User: Which surface of the target, a histidine phosphatase family protein, does this 64-residue minibinder cover?

Target: MLLVRHGESAWNVVFGELRIDTGIADPELTATGREQAQSAAAQLAGQGVERLLASPYRRTLETASIIADTLGLDIEVEPLVRERCAFSCDQGSPPELLRRRWPSLDFTGLEPDWWGRRIESVDALQLRATEFIRRAALDPARERTAVVSHWGFILAATGRSVDNADIVRLPEAVPL

Starting binder: NLSPEKRELYQEIIKGLKKYIRYFEDALDEMGEDDPEEDIDLNEKALRQSQEHLAKIKRILAEN

Computed backbone of the complex, before any changes:
Amino acid sequence: MLLVRHGESAWNVVFGELRIDTGIADPELTATGREQAQSAAAQLAGQGVERLLASPYRRTLETASIIADTLGLDIEVEPLVRERCAFSCDQGSPPELLRRRWPSLDFTGLEPDWWGRRIESVDALQLRATEFIRRAALDPARERTAVVSHWGFILAATGRSVDNADIVRLPEAVPL
Amino acid sequence: NLSPEKRELYQEIIKGLKKYIRYFEDALDEMGEDDPEEDIDLNEKALRQSQEHLAKIKRILAEN
């Protein structure tokens, strides 16, 4: 199973320059972020990906949409791979707004405040990452699945700090 | 110093930070005995940090 960090968002640009949390909730990709997603899609095309999961944030859904268009895949929404709610960008959008933007995706069962509404502890993130690894180990499709997720989730799941649109492999067991 | 585009962006950041501060104020008001002390502390820290960021961006905008 492969993990892909979403492309650059407007929040990433401002935080990098000013070291200020911008107050921007659920930001979109920048033009650079869309180019990064296209490059990630090209890298995935040779790797036998037949199933695509995405976190419910707009930045991950936009990245996944570019990959899905390139690979000819549908997107499955997976809230378990959402970012640790730590900054303004980690406030999500309600499912009603997401359905309007992505009417072909299934958001059934996504809670109205699925991102948690509150700052998430590092321990809580690690529990989610551990649960996802256990579920992936039992999934017969795991070797043909790619997942569009976030820096904090990928760090918790793999122990690796990755750049926007980087691709890393999910371990078969919880990292020590 | 600041371009008109950056002035407009920083004004949008101020609006966003004011909303985000209110979001934490509301979240903390809803927290109680069933919430771990660690979670309350994390959200109080985020509120303080957001207030500091708001003050910083307002100062940058005023000094240009």
């Amino acid at each position: 199973m492969l993990l892909v960090r979403h492309g650059e968002s407007a929040w990433n640009v401002v935080f990098g320059e000013l070291r200020i949390d911008t107050g921007i909730a659920d930001p979109e990709l920048t033009a650079t972020g869309r180019e990064q997603a296209q490059s990630a899609a090209a890298q995935l095309a040779g790797q036998g990906v037949e199933r695509l999961l995405a976190s419910p944030y707009r930045r991950t859904l936009e990245t996944a949409s570019i990959i899905a268009d390139t690979l000819g895949l549908d997107i499955e929404v997976e809230p378990l791979v959402r970012e640790r709610c730590a900054f303004s960008c980690d406030q999500g959008s309600p499912p009603e707004l997401l359905r309007r933007r992505w009417p072909s995706l299934d958001f059934t069962g996504l809670e109205p405040d699925w991102w948690g509404r509150r700052i998430e502890s590092v321990d809580a993130l690690q529990l989610r990452a551990t649960e996802f690894i256990r579920r992936a180990a039992l999934d017969p499709a795991r070797e043909r699945t790619a997942v569009v997720s976030h820096w904090g989730f990928i760090l918790a799941a793999t122990g690796r700090s990755v750049d926007n649109a980087d691709i890393v492999r999910l371990p078969e067991a919880v990292p020590l | 110093n600041l371009s008109p585009e950056k002035r407009e962006l920083y004004q949008e950041i101020i609006k966003g930070l004011k909303k985000y501060i209110r979001y934490f104020e509301d979240a903390l008001d809803e927290m109680g005995e069933d919430d771990p002390e660690e979670d309350i502390d994390l959200n109080e820290k985020a509120l303080r940090q957001s207030q500091e960021h708001l003050a910083k961006i307002k100062r940058i905008l005023a000094e240009n």

Expert: Its two helices lie across a surface made mostly of loops: target residues V14 to I24, A86 to Q91, and W115 to S121. These mix exposed hydrophobic side chains, such as I20 and I119, with charged ones, including R117 and R118. All structures and binding effects here come from computation, not measurement.

User: Taking the best design so far as the parent each time, does the binder mutation H53M gain or lose affinity?

Expert: It is predicted to lose a great deal. H53, in helix 2, rests against target I20 and D21 and hydrogen-bonds to the D21 backbone. The mutant has no reliable pose to inspect, but methionine's side chain cannot make that bond, suggesting a polar group matters here.

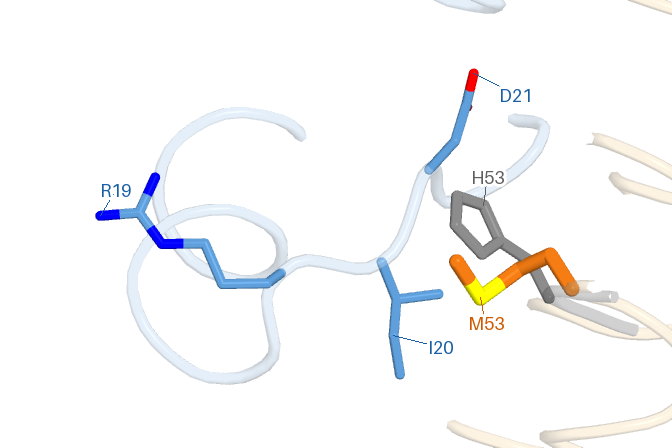
H53M near target R19, I20 and D21, with the old side chain gray, the new one orange and target residues blue. Dashes in these pictures mark polar contacts in a single prediction; the text counts only contacts that most of the models share.

User: Tell me whether G16A gains or loses affinity.

Expert: It gains predicted affinity and becomes the parent. G16, in helix 1, only grazes target T22 and G23, whereas alanine packs against G23 and I24. Its methyl group probably fills a gap and steadies the helix. Binder Y20 also shifts contact from target F87 to G23.

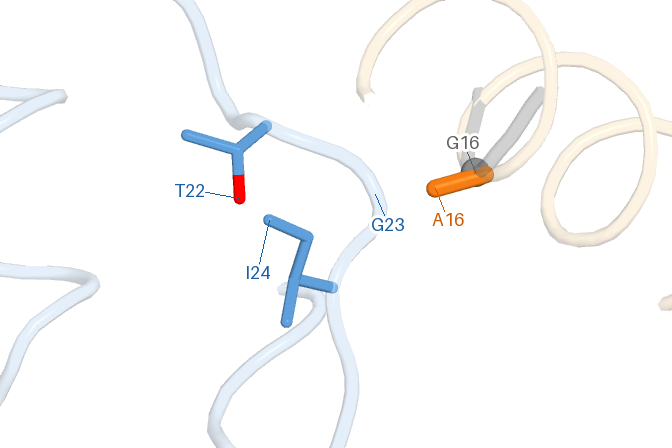
G16A beside target T22, G23 and I24.

User: What does A16P do to binding?

Expert: It impairs predicted binding, so alanine stays. Proline still touches target G23 and I24, and binder L9 and Y10 even add contacts, so the contacts don't explain the loss. Proline lacks a backbone NH and may distort the helix.

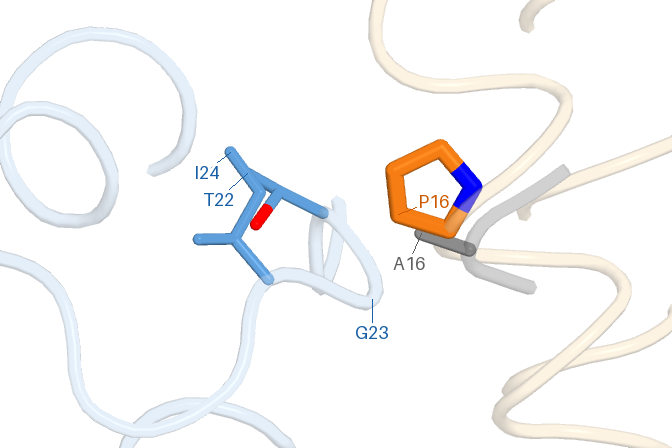
A16P beside target T22, G23 and I24.

User: How does the combination I13V, Y20D, N43D and I57V compare with the parent?

Expert: Predicted affinity falls sharply, and no dependable pose emerges. In the parent, I13 and I57 touch target T22 and I20, Y20 lies against target G23, S88 and Q91, and N43 bonds to the target's I119 backbone. Shorter side chains and new charges could undermine all these, but no single mutation can be blamed.

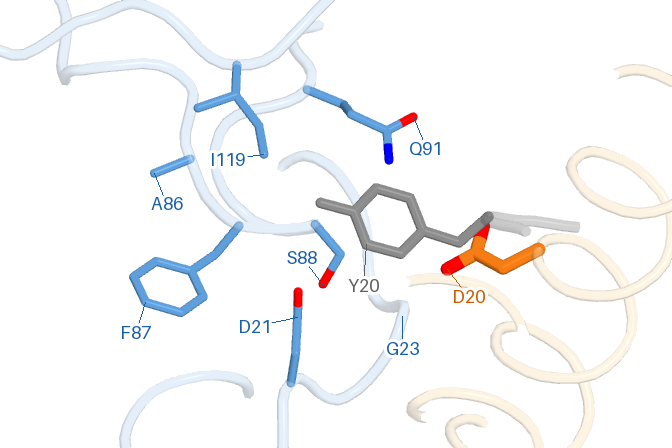
Y20D amid target G23, F87, S88 and Q91.

User: Does E30K gain or lose affinity?

Expert: Neither; predicted affinity is about unchanged, and the parent stays. E30, in helix 1, forms a salt bridge with target R117, while lysine finds no lasting partner. The bridge apparently contributes little, perhaps because water competes for it.

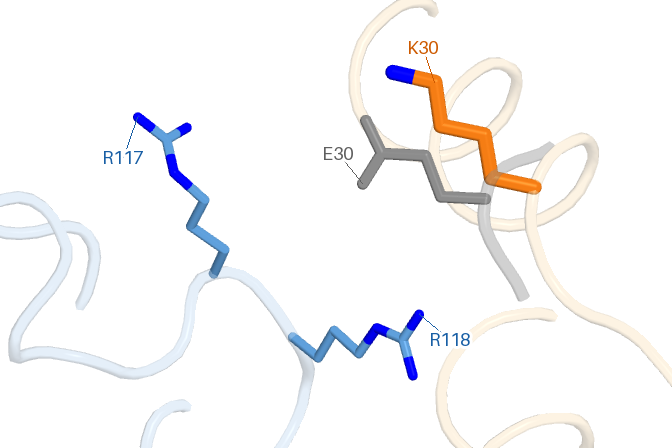
E30K near target R117 and R118.

User: Explain what A27I does to binding.

Expert: It enhances predicted binding and is carried forward. A27, in helix 1, hardly reaches target R118, but isoleucine packs against both R117 and R118. Arginine's hydrocarbon stem offers a surface that a larger nonpolar residue can plausibly cover. Binder E38 also no longer sits near the like-charged target D123.

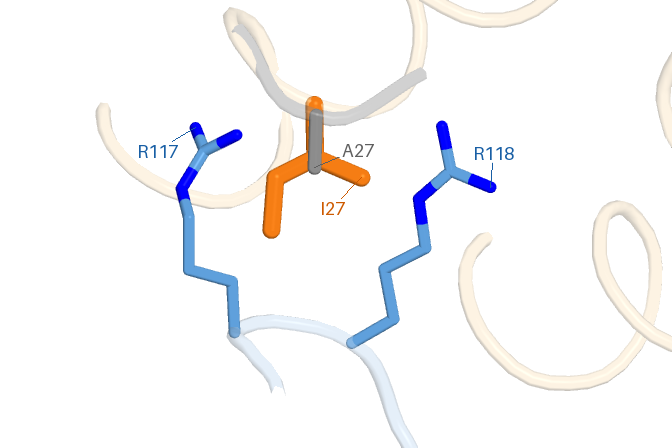
A27I beside target R117 and R118.

User: Does Q49N gain or lose against this parent?

Expert: Neither; affinity is conserved in the prediction. Neither amide keeps a hold on the target from this helix 2 position, and Q49 stays.

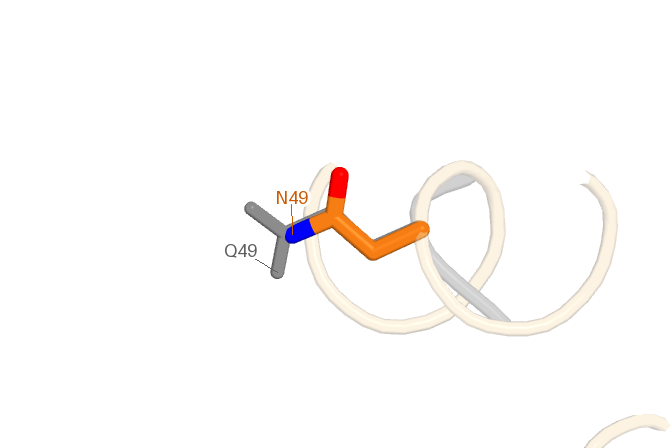
Q49N, with no target residue close enough to draw.

User: Tell me whether K15T changes affinity.

Expert: Predicted affinity barely moves, so K15 remains. Both residues lack a stable target contact at this spot in helix 1, which probably makes the charge dispensable.

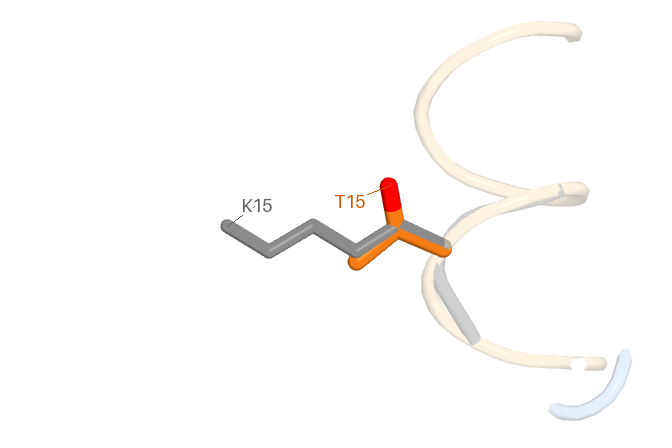
K15T, with no target residue near enough to show.

User: What do Y23D, E30W, M31E and L42M do together?

Expert: They impair predicted binding and are dropped. Binder Y23 packs against target Q91 and R117 and bonds to the R117 backbone, all of which aspartate gives up. W30 loses the salt bridge to target R117, loop residue E31 adds one to R118, and M42 still touches I119 and S121. Since the position 30 bridge was expendable earlier, losing the tyrosine is a likely cause, though it is not isolated.

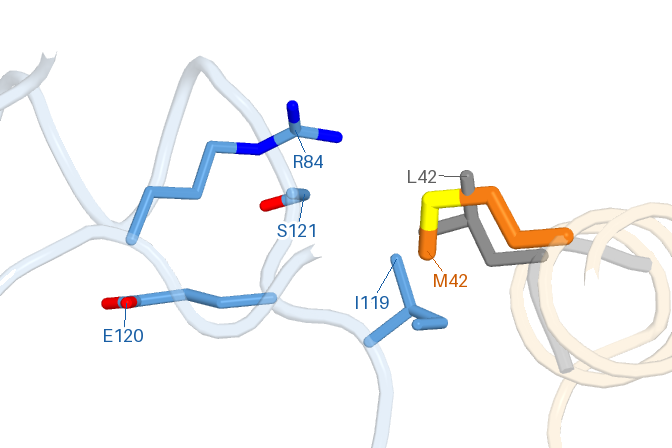
L42M near target I119, E120 and S121.

User: Does the mutant with Y20F, F24I, D35E and E38D gain or lose?

Expert: Neither; modelled affinity is conserved, and the parent stays. F20 loses the bond to the target's S88 backbone but packs against F87, S88 and Q91. I24 lets go of target I119, E35 keeps the bridge to R118, and D38 makes no lasting contact. Binder Y23 gains a bond to target W115. The ring at position 20 may matter more than its hydroxyl.

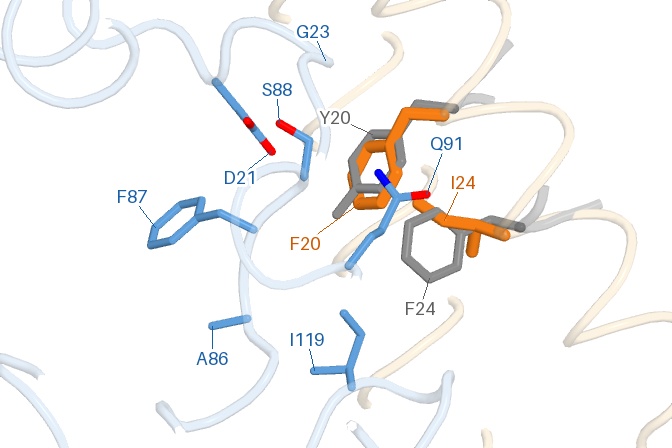
Y20F and F24I near target F87, S88, Q91 and I119.

User: Tell me whether E44K gains or loses affinity.

Expert: Neither; predicted affinity stays level, and E44 is retained. This helix 2 position has no steady target partner with either charge.

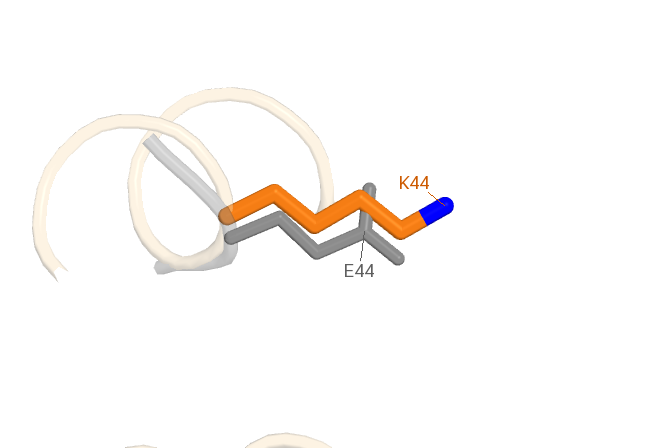
E44K, with no target residue close enough to draw.

User: Explain what N1G, L17S, F24L and H53S do to binding.

Expert: They enhance predicted binding, and this mutant becomes the parent. Position 1 remains free of the target, S17 only brushes T22 and G23 where leucine packed, and L24 releases I119. S53 preserves histidine's contacts with target I20 and D21, including the backbone bond, consistent with a preference for polarity there. Binder Y23 gains a bond to target W115, but that also appeared in a neutral mutant. The contacts don't clearly explain the gain, and credit belongs to the set.

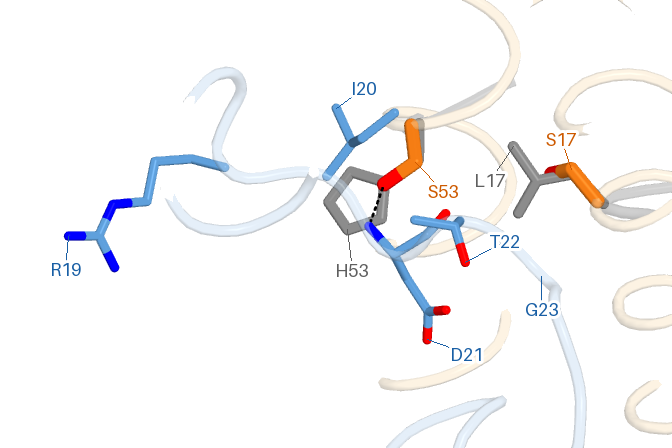
H53S and L17S along target I20, D21, T22 and G23.

User: How do I13E, Y20Q, L42T and K56W compare with that parent?

Expert: They cause a large predicted loss, leaving no trustworthy pose. In the parent, I13 covers target V14 and T22, Y20 covers G23, S88 and Q91, and L42 covers I119 and S121. Polar replacements probably suit those spots poorly, and tryptophan may disrupt K56's bond to the target's L18 backbone. Their separate effects are unknown.

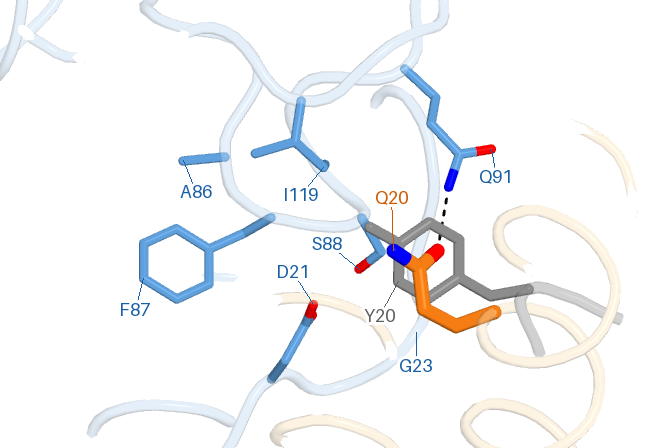
Y20Q amid target G23, F87, S88 and Q91.

User: Does Q49N gain or lose affinity in the current parent?

Expert: Neither; predicted affinity is again about the same. Asparagine now skims target D21 and F87, apparently too lightly to matter, so Q49 stays.

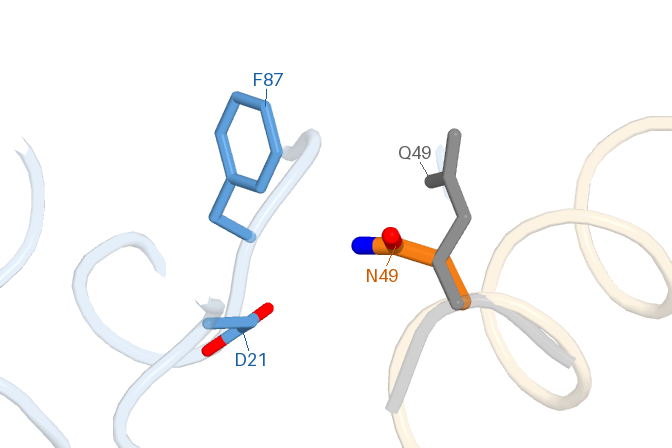
Q49N near target D21 and F87.

User: What do Y10M, Y20R, I27M and A46Y do to binding?

Expert: They impair predicted binding and are not kept. M10 loses tyrosine's packing on target L18, while M27 still touches R117 and R118. R20 bonds to target Q91 and the A86 backbone. Y46 extends beyond alanine's contact with target I119 to A86 and F87 and bonds to R84, but binder N43 loses its bond to the I119 backbone. The new contacts may not repay those losses or the cost of partly burying a charge.

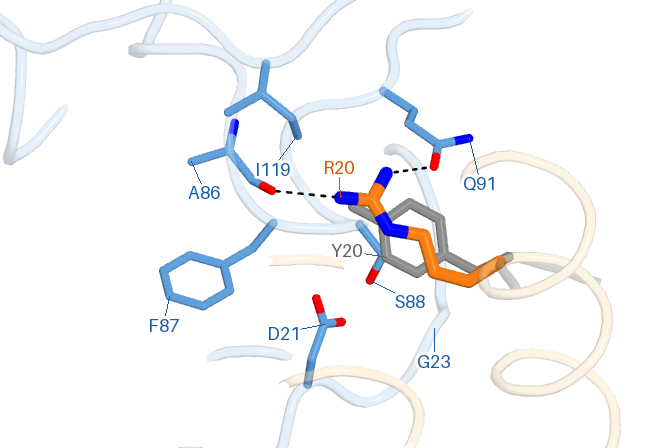
Y20R amid target G23, A86, F87, S88 and Q91.

User: Does I14V gain or lose against the parent?

Expert: Neither; computed affinity is conserved, and I14 stays. This helix 1 position has no persistent target contact with either side chain.

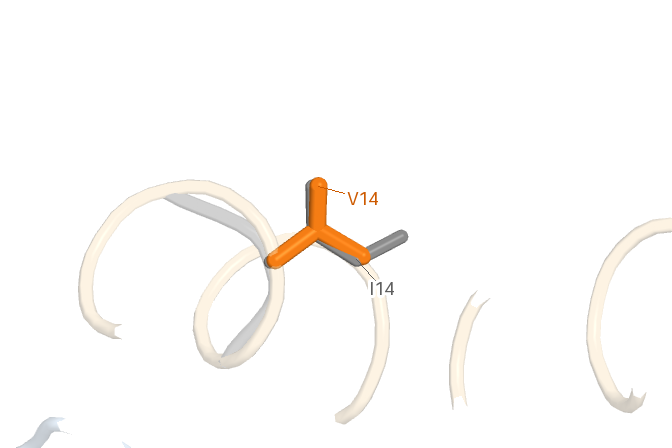
I14V, with no target residue near enough to show.

User: Tell me whether K15T changes affinity in this parent.

Expert: Predicted affinity is essentially unchanged, so K15 is kept. Position 15 still makes no stable contact, and a new bond from binder S17 to the target's T22 backbone brings no evident benefit.

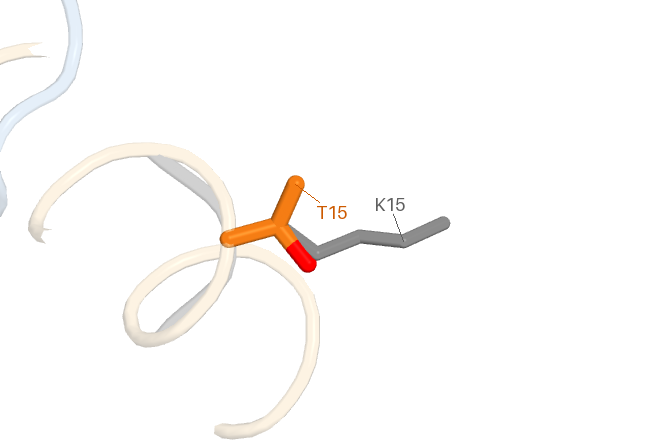
K15T, with no target residue close enough to draw.

User: Which design is best overall?

Expert: The one carrying N1G, G16A, L17S, F24L, A27I and H53S. It is predicted to bind far better than the start, with a confidently modelled interface.

Final binder: GLSPEKRELYQEIIKASKKYIRYLEDILDEMGEDDPEEDIDLNEKALRQSQESLAKIKRILAEN

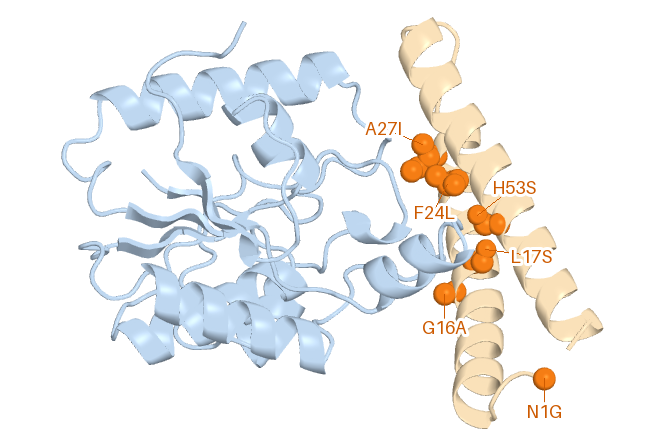
The final complex, with the target pale blue, the binder pale orange and side chains that differ from the start as orange spheres.

User: What does this target want from a binder?

Expert: The predictions favor alanine at binder position 16 against target G23 and I24, isoleucine at 27 along target R117 and R118, and a hydrogen-bonding residue at 53 beside target D21. With less certainty, because the mutations came in groups, they favor aromatic rings at 20 and 23, hydrophobic packing from 10, 13, 42 and 57, and backbone bonds from N43 and K56.

Binder positions 14, 15, 30, 44 and 49 tolerate the substitutions tried. The predictions argue against proline at 16 and methionine at 53, and more tentatively against replacing the rings or hydrophobic anchors with charged or small polar side chains.